Shaping a minibinder against ribosomal protein uL18

The binder covered one face of a beta sheet on the bacterial large ribosomal subunit protein uL18, together with the loops and helices around it. A phenylalanine and a tyrosine lay exposed on the strands, among polar and mostly positively charged neighbors. All structures and binding outcomes described here were computed predictions, and none was measured.

The target sequence was: MARLTAYERRKFRVRNRIKRTGRLRLSVFRSLKHIYAQIIDDEKGVTLVSASSLALKLKGNKTEVARQVGRALAEKALALGIKQVAFDRGPYKYHGRVKALAEGAREGGLEF

The starting minibinder, 91 residues long, was: DPEYAAQLLNQLKTMAKAFAMLLQEAHDAGDKEAIRQLVEDFKEIFTEKVYMFRGEGGEFSEEDLEFFKYYFKKMEELSGYSMDDLERLIQ

Predicted starting complex, target first:
Amino acid sequence: MARLTAYERRKFRVRNRIKRTGRLRLSVFRSLKHIYAQIIDDEKGVTLVSASSLALKLKGNKTEVARQVGRALAEKALALGIKQVAFDRGPYKYHGRVKALAEGAREGGLEF
Amino acid sequence: DPEYAAQLLNQLKTMAKAFAMLLQEAHDAGDKEAIRQLVEDFKEIFTEKVYMFRGEGGEFSEEDLEFFKYYFKKMEELSGYSMDDLERLIQ
Repeated sequence: MARLTAYERRKFRVRNRIKRTGRLRLSVFRSLKHIYAQIIDDEKGVTLVSASSLALKLKGNKTEVARQVGRALAEKALALGIKQVAFDRGPYKYHGRVKALAEGAREGGLEF
Repeated sequence: DPEYAAQLLNQLKTMAKAFAMLLQEAHDAGDKEAIRQLVEDFKEIFTEKVYMFRGEGGEFSEEDLEFFKYYFKKMEELSGYSMDDLERLIQ
């Protein structure tokens, strides 16, 4: 018998609501030399798109480089129909390169 | 702060997966300089976040250690660089 109990139905609805928030995660990592960003589907455990100053071979002002990485990520995301994400700044302050990357991603059309 | 430590752990696992993928791409392209820079950056960033994680009271479970050992081995295979320093770090 596959019939769910009332408790299991309530738990299932709560779990489904959380899963159905539709928030893919934009994650950022930075070193002294480079900045890396990716959009992750935590439910599937996979990276859907990524961009970095290393892969794009960007040089110059680190804040402007970070902005360009954010724009490039957004372009790749939109090409896959990804528009809404949750920004995961991690332990970094929302400042400098991290802020610039977020601004570039928004300029490129991501919403968060 | 247990909530912040949990976020840091999730980020550590996220970056291990992301950098393994980046190393795979650089390896497939034969781009030795990209491999070297990816390993250098991974070690820098991972080390920083481990210190932050522990500073927030975080502790690695046995499951966490097995997760990181799997990805460190994969990175060693793709890059040719040792991850023994990072393996010691998480012990």

Two binder helices formed most of the interface. The first laid Met15 against target Phe29, and Phe19 and Leu22 against target Tyr36. The second brought Asp41, Glu44 and Ile45 to the target stretch from Phe29 to Tyr36. Each trial was made on the best design so far, called the working design, and was compared with it.

Trial 1 swapped glutamine 7 to tyrosine and alanine 18 to phenylalanine, and the pair was superior by the score. Both positions lay in the first helix. Gln7 had no steady partner, whereas Tyr7 rested on target Asp88 and Gly90, hydrogen bonding to the former and to the backbone of the latter. Ala18 had reached only target Gln38, while Phe18 also met Phe29, Tyr36 and Ser50, plausibly filling space over the sheet. Binder Thr14 lost its hydrogen bond to target Arg25. The trial could not divide the credit, and both swaps entered the working design.

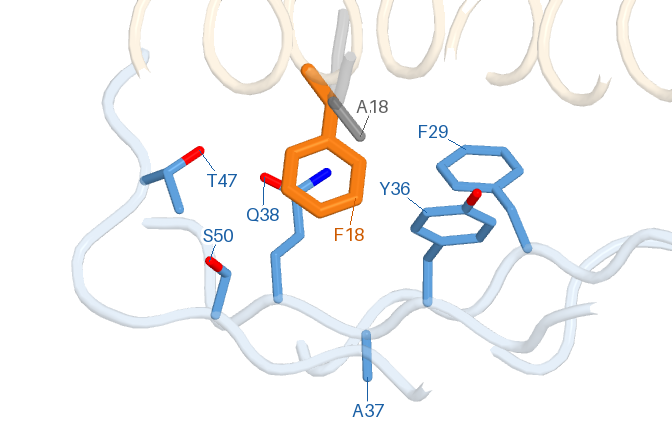
Alanine 18 to phenylalanine near target Phe29, Tyr36, Gln38 and Ser50, with the old side chain gray, the new one orange and target residues blue. Only one of the repeated predictions is pictured each time, with dashes for its possible hydrogen bonds; only those that persist from model to model count as bonds in the text.

In trial 2, isoleucine 45 to tyrosine was expected to hurt greatly. From the second helix, Ile45 had touched target Phe29, Arg30 and Ser31, but the tyrosine kept only Phe29. Binder Tyr7, Phe18 and Met21 each lost a contact too, suggesting that the long ring fitted poorly and disturbed the neighboring helix.

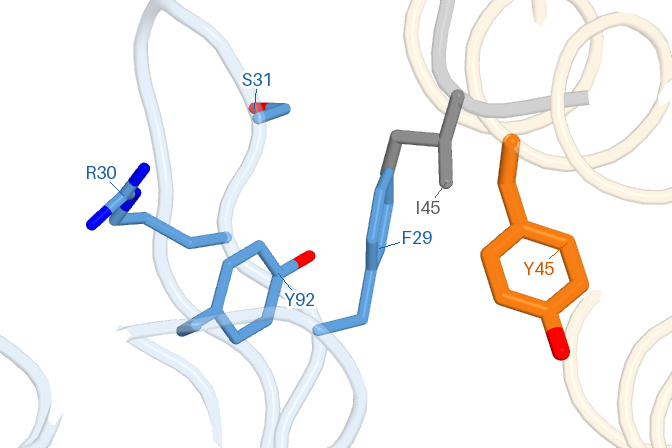
Isoleucine 45 to tyrosine beside target Phe29, Arg30, Ser31 and Tyr92.

Trial 3 combined leucine 22 to phenylalanine with isoleucine 45 to tryptophan and was far inferior by the score. Phe22 left target Tyr36 and only grazed Ser50 and Ala55, while Trp45 retained target Phe29 alone. The binder shifted, breaking the salt bridge from its Glu40 to target Lys33. Added bulk at either site could have displaced it.

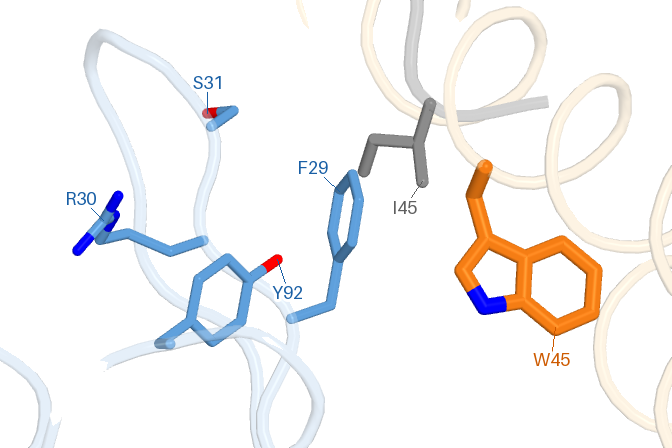
Isoleucine 45 to tryptophan beside target Phe29, Arg30, Ser31 and Tyr92.

Phenylalanine 18 to asparagine, in trial 4, was expected to hurt. Asn18 made a hydrogen bond to target Gln38 but no longer reached Phe29, Tyr36 or Ser50. A polar bond apparently could not replace the broad cover of a ring, which supported a role for Phe18 in the earlier gain.

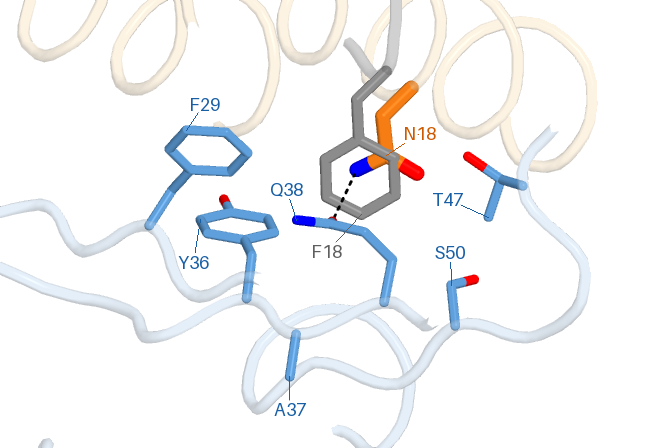
Phenylalanine 18 to asparagine near target Phe29, Tyr36, Gln38 and Ser50.

Trial 5 changed aspartate 41 to glutamine, giving a design far inferior by the score. Asp41, in the second helix, had hydrogen bonded to target Ser31 and Tyr36. Gln41 bonded instead to target Tyr92 and the backbone of Arg30, with the binder in a different orientation. The short carboxylate, well suited to accepting bonds from hydroxyl groups, probably helped fix the binder in place.

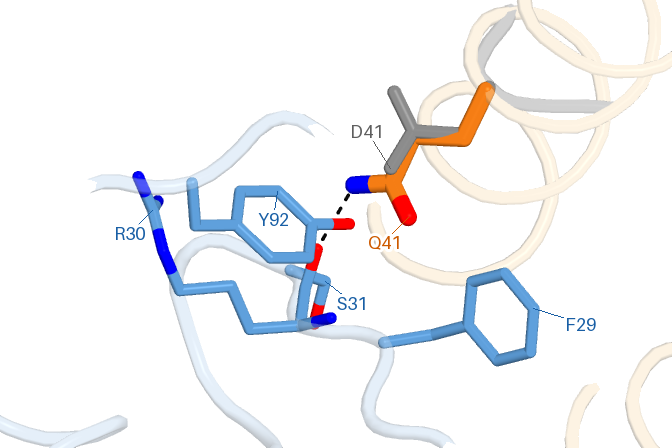
Aspartate 41 to glutamine near target Phe29, Arg30, Ser31 and Tyr92, with the old binder laid onto the new pose.

Glutamate 40 to serine and aspartate 41 to alanine came together in trial 6 and were expected to hurt. Ser40 gave up the salt bridge to target Lys33. Ala41 still touched target Tyr36, but its methyl group could form neither of the aspartate's hydrogen bonds. Either polar loss might have been responsible, and the working design kept both acids.

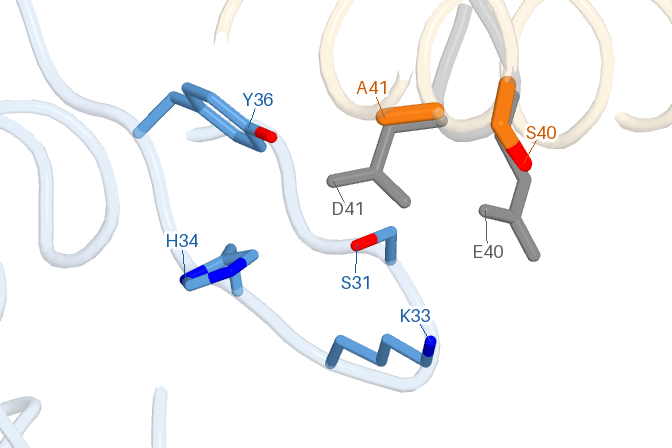
Glutamate 40 to serine and aspartate 41 to alanine near target Ser31, Lys33, His34 and Tyr36.

Trial 7, aspartate 28 to glutamate, left the score essentially unchanged. Neither side chain at this first-helix position held a steady contact with the target, so lengthening it while keeping its charge presumably mattered little. Asp28 stayed.

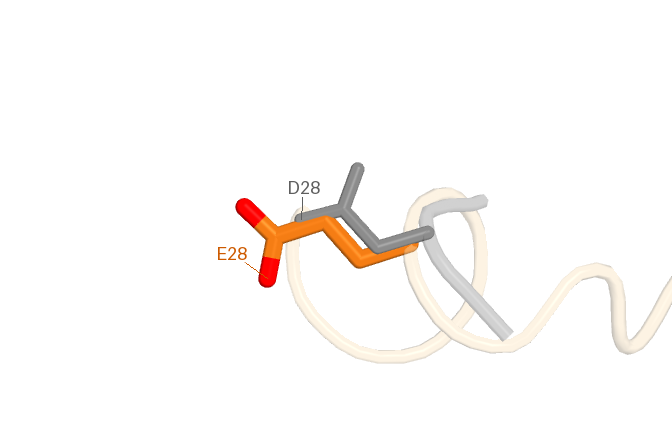
Aspartate 28 to glutamate, with no target residue close enough to be drawn.

In trial 8, tyrosine 7 to isoleucine was expected neither to help nor to hurt. The hydrogen bonds and packing at target Asp88 and Gly90 disappeared, and Ile7 leaned on target Arg15 and Ile18 instead. Either the new packing compensated or the tyrosine's bonds had contributed little. The working design retained Tyr7.

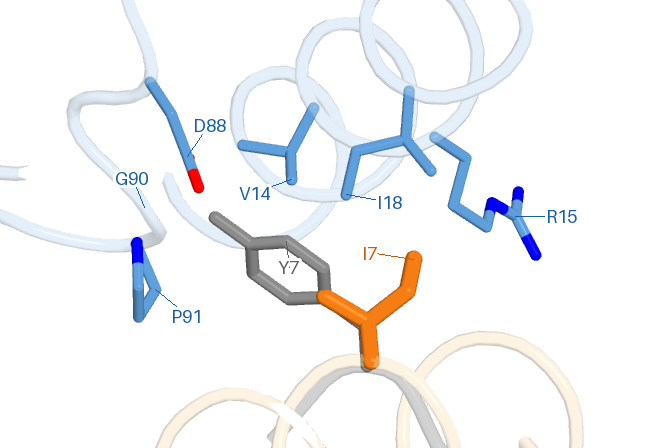
Tyrosine 7 to isoleucine among target Arg15, Ile18, Asp88 and Gly90.

Trial 9 paired methionine 15 to isoleucine with phenylalanine 18 to tryptophan and proved far inferior by the score. Ile15 still met target Phe29, and Trp18 kept the phenylalanine's partners while adding target Ala37. Binder Met21 came away from target Thr47, but other contacts formed. The contacts did not explain so large a decline.

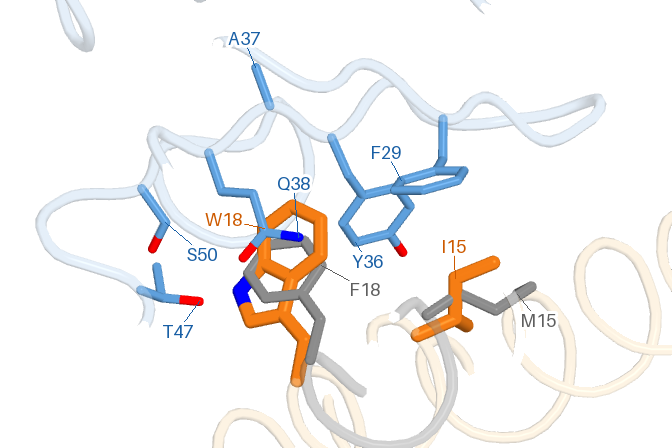
Methionine 15 to isoleucine and phenylalanine 18 to tryptophan near target Phe29, Tyr36, Ala37 and Gln38.

The swaps of trial 10, threonine 14 to alanine and lysine 17 to tyrosine, were inferior by the score. Thr14 had rested on target Ile40, whereas Ala14 merely brushed target Phe12 and Gln38. Lys17 had skimmed target Gly45, and Tyr17 settled on target Val46. The binder shifted, perhaps through losing one support, gaining another, or both.

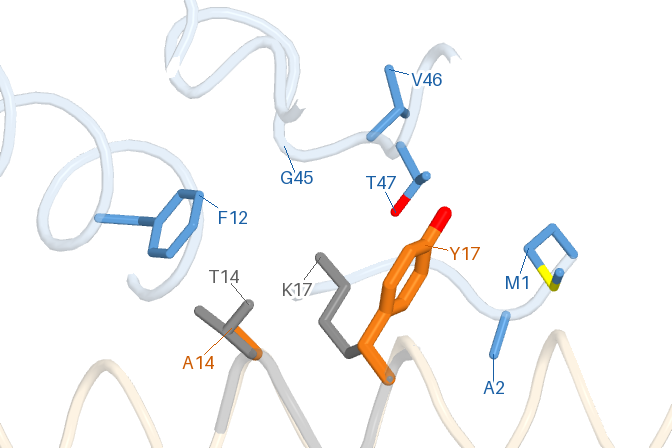
Threonine 14 to alanine and lysine 17 to tyrosine near target Phe12, Gly45 and Val46, with the old binder laid onto the new pose.

Trial 11 introduced methionine 15 to tryptophan and glutamate 40 to tryptophan, a combination expected to hurt severely. Trp15 spread beyond target Phe29 to Ser27, Val28, Tyr36 and Gln38, hydrogen bonding to Ser27. Trp40 found no lasting partner to replace target Lys33, and binder Phe18, Leu38 and Glu44 each lost an interaction. Crowding over the sheet and the missing salt bridge were both plausible causes.

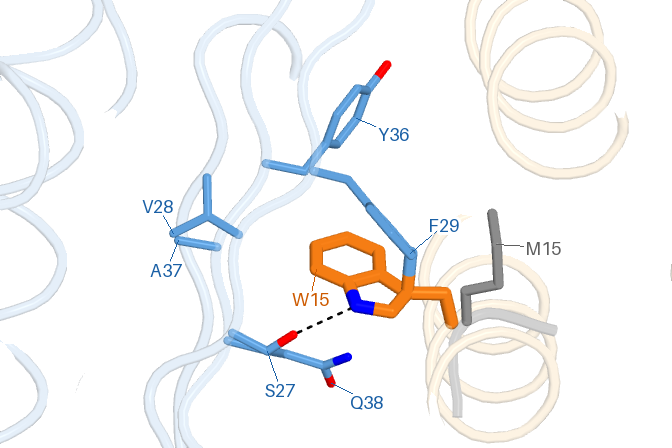
Methionine 15 to tryptophan near target Ser27, Val28, Phe29, Tyr36 and Gln38.

With tyrosine 7 to valine and methionine 21 to glutamine, trial 12 was far inferior by the score. Val7 lost target Asp88 and Gly90 and scarcely reached Ile18, while Gln21 gave up the methionine's contact with target Thr47. The first helix thus lost support at separate points, which may explain the contrast with trial 8, though neither swap was tested alone.

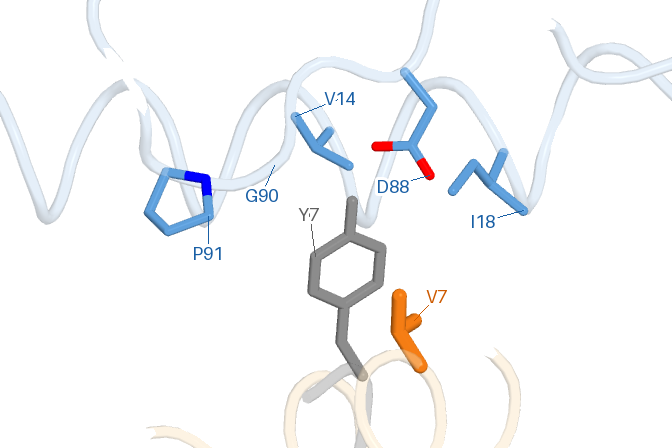
Tyrosine 7 to valine among target Val14, Ile18, Asp88 and Gly90.

In trial 13, phenylalanine 19 to methionine and leucine 22 to isoleucine were expected to hurt. Both new side chains still lay against target Tyr36, which binder Ile45 now touched as well, while binder Gln37 lost its packing against target Leu54. These small differences offered no clear explanation.

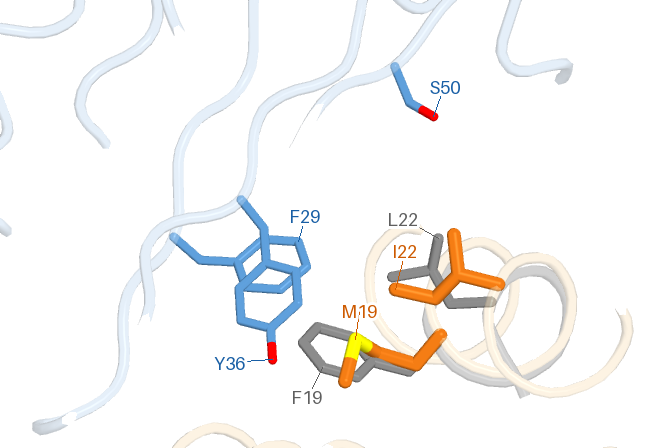
Phenylalanine 19 to methionine and leucine 22 to isoleucine near target Phe29, Tyr36 and Ser50.

Methionine 52 to glutamine, in trial 14, came out about level with the working design. Both side chains reached target Pro91 from the second helix, suggesting that this site accepted a polar residue of similar length. Met52 was kept.

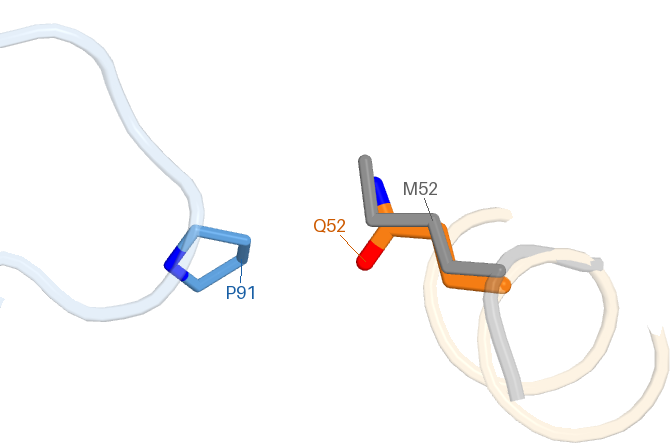
Methionine 52 to glutamine beside target Pro91.

Trial 15 joined isoleucine 45 to tryptophan with glutamate 48 to tyrosine, and the result was far inferior by the score. Position 48 had no steady target contact before or after. Trp45 kept target Phe29 but lost Arg30 and Ser31, and the first helix shed the same contacts as in trial 2. That recurrence pointed to a poor fit for large rings at position 45, without excluding an effect of Tyr48.

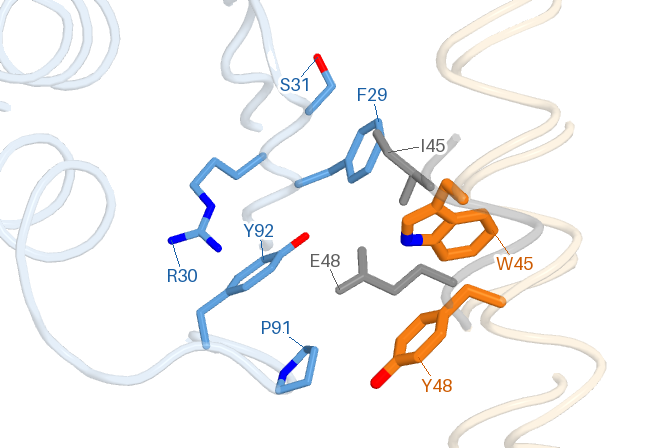
Isoleucine 45 to tryptophan and glutamate 48 to tyrosine near target Phe29, Arg30, Ser31 and Pro91.

In trial 16, leucine 22 to tryptophan and glutamate 44 to tyrosine were expected to hurt greatly. Trp22 kept target Tyr36 and added Ser50 and Ser52, with a hydrogen bond to Ser50, but binder Phe18 lost target Tyr36 and binder Met21 lost target Thr47. Tyr44 remained against target Ser31 and Leu32 without the glutamate's bond to the Leu32 backbone. The new contacts apparently did not repay those sacrificed.

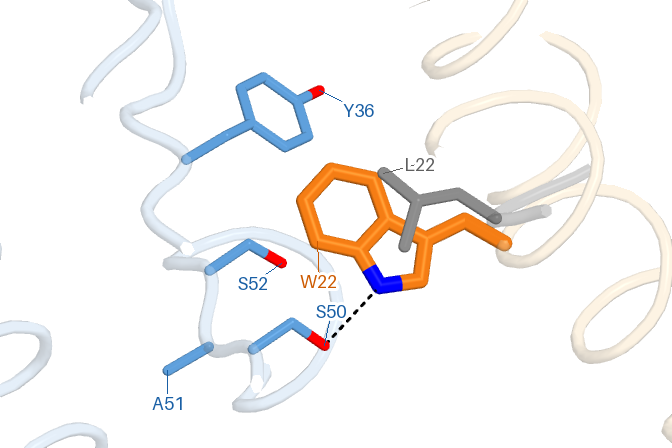
Leucine 22 to tryptophan beside target Tyr36, Ser50, Ala51 and Ser52.

Trial 17 changed lysine 49 to isoleucine and was superior by the score. From the second helix, Lys49 had touched target Phe29, whereas Ile49 touched both Phe29 and Pro91. A nonpolar side chain probably suited these rings better, and removing a positive charge near a basic surface may also have helped. Binder Glu3 gained a salt bridge to target Arg13, and binder Thr14 regained its bond to target Arg25, although binder Phe18 lost contact with target Phe29. The swap entered the working design.

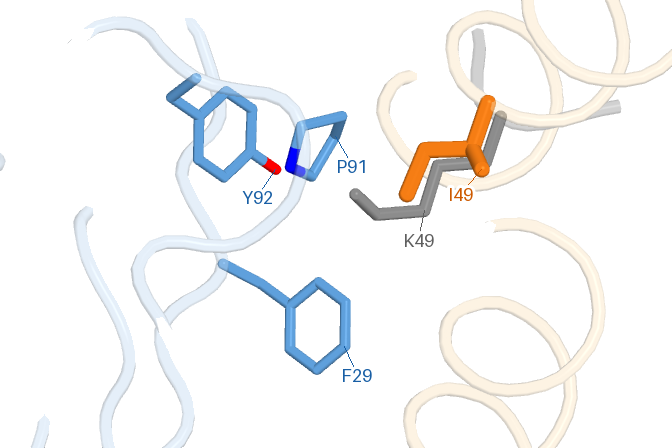
Lysine 49 to isoleucine beside target Phe29, Pro91 and Tyr92.

The best design of the series therefore differed from the start by Tyr7, Phe18 and Ile49. It was far superior to the start by the score, and its interface was predicted with confidence.

Its sequence was: DPEYAAYLLNQLKTMAKFFAMLLQEAHDAGDKEAIRQLVEDFKEIFTEIVYMFRGEGGEFSEEDLEFFKYYFKKMEELSGYSMDDLERLIQ

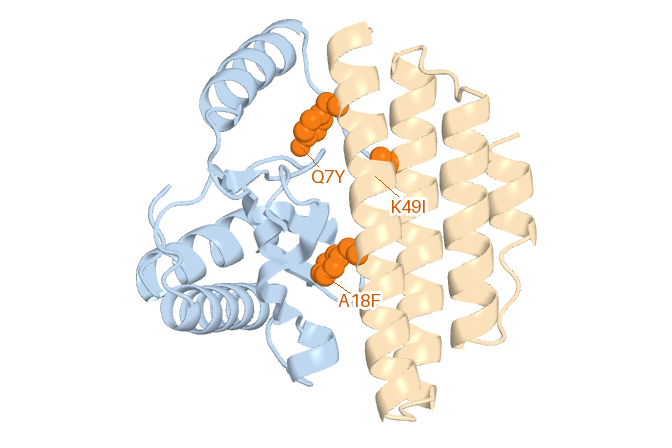
The whole final complex, with the target pale blue, the binder pale orange and the side chains that differ from the start as orange spheres.

The predictions favored a binder that covered target Phe29 and Tyr36 with closely fitted nonpolar side chains. On the binder, this meant phenylalanine at 18 and isoleucine at 45 and 49, supported by Met15, Phe19 and Leu22, with Met21 reaching target Thr47. Around that center they favored a short acid at binder position 41, bonding to target Ser31 and Tyr36. Keeping binder Glu40 for target Lys33 and binder Glu44 for the target Leu32 backbone also appeared useful, though that evidence came only from paired swaps. Binder position 7 accepted tyrosine or isoleucine, 28 either acid, and 52 methionine or glutamine.

The changes to avoid, according to the predictions, were a large ring at binder position 45, a small polar residue at 18 and replacement of Asp41. Every paired swap that introduced tryptophan also fared much worse, even when the ring reached more of the target. On this surface, the predictions favored side chains that filled the available space while leaving their neighbors and the polar anchors in place.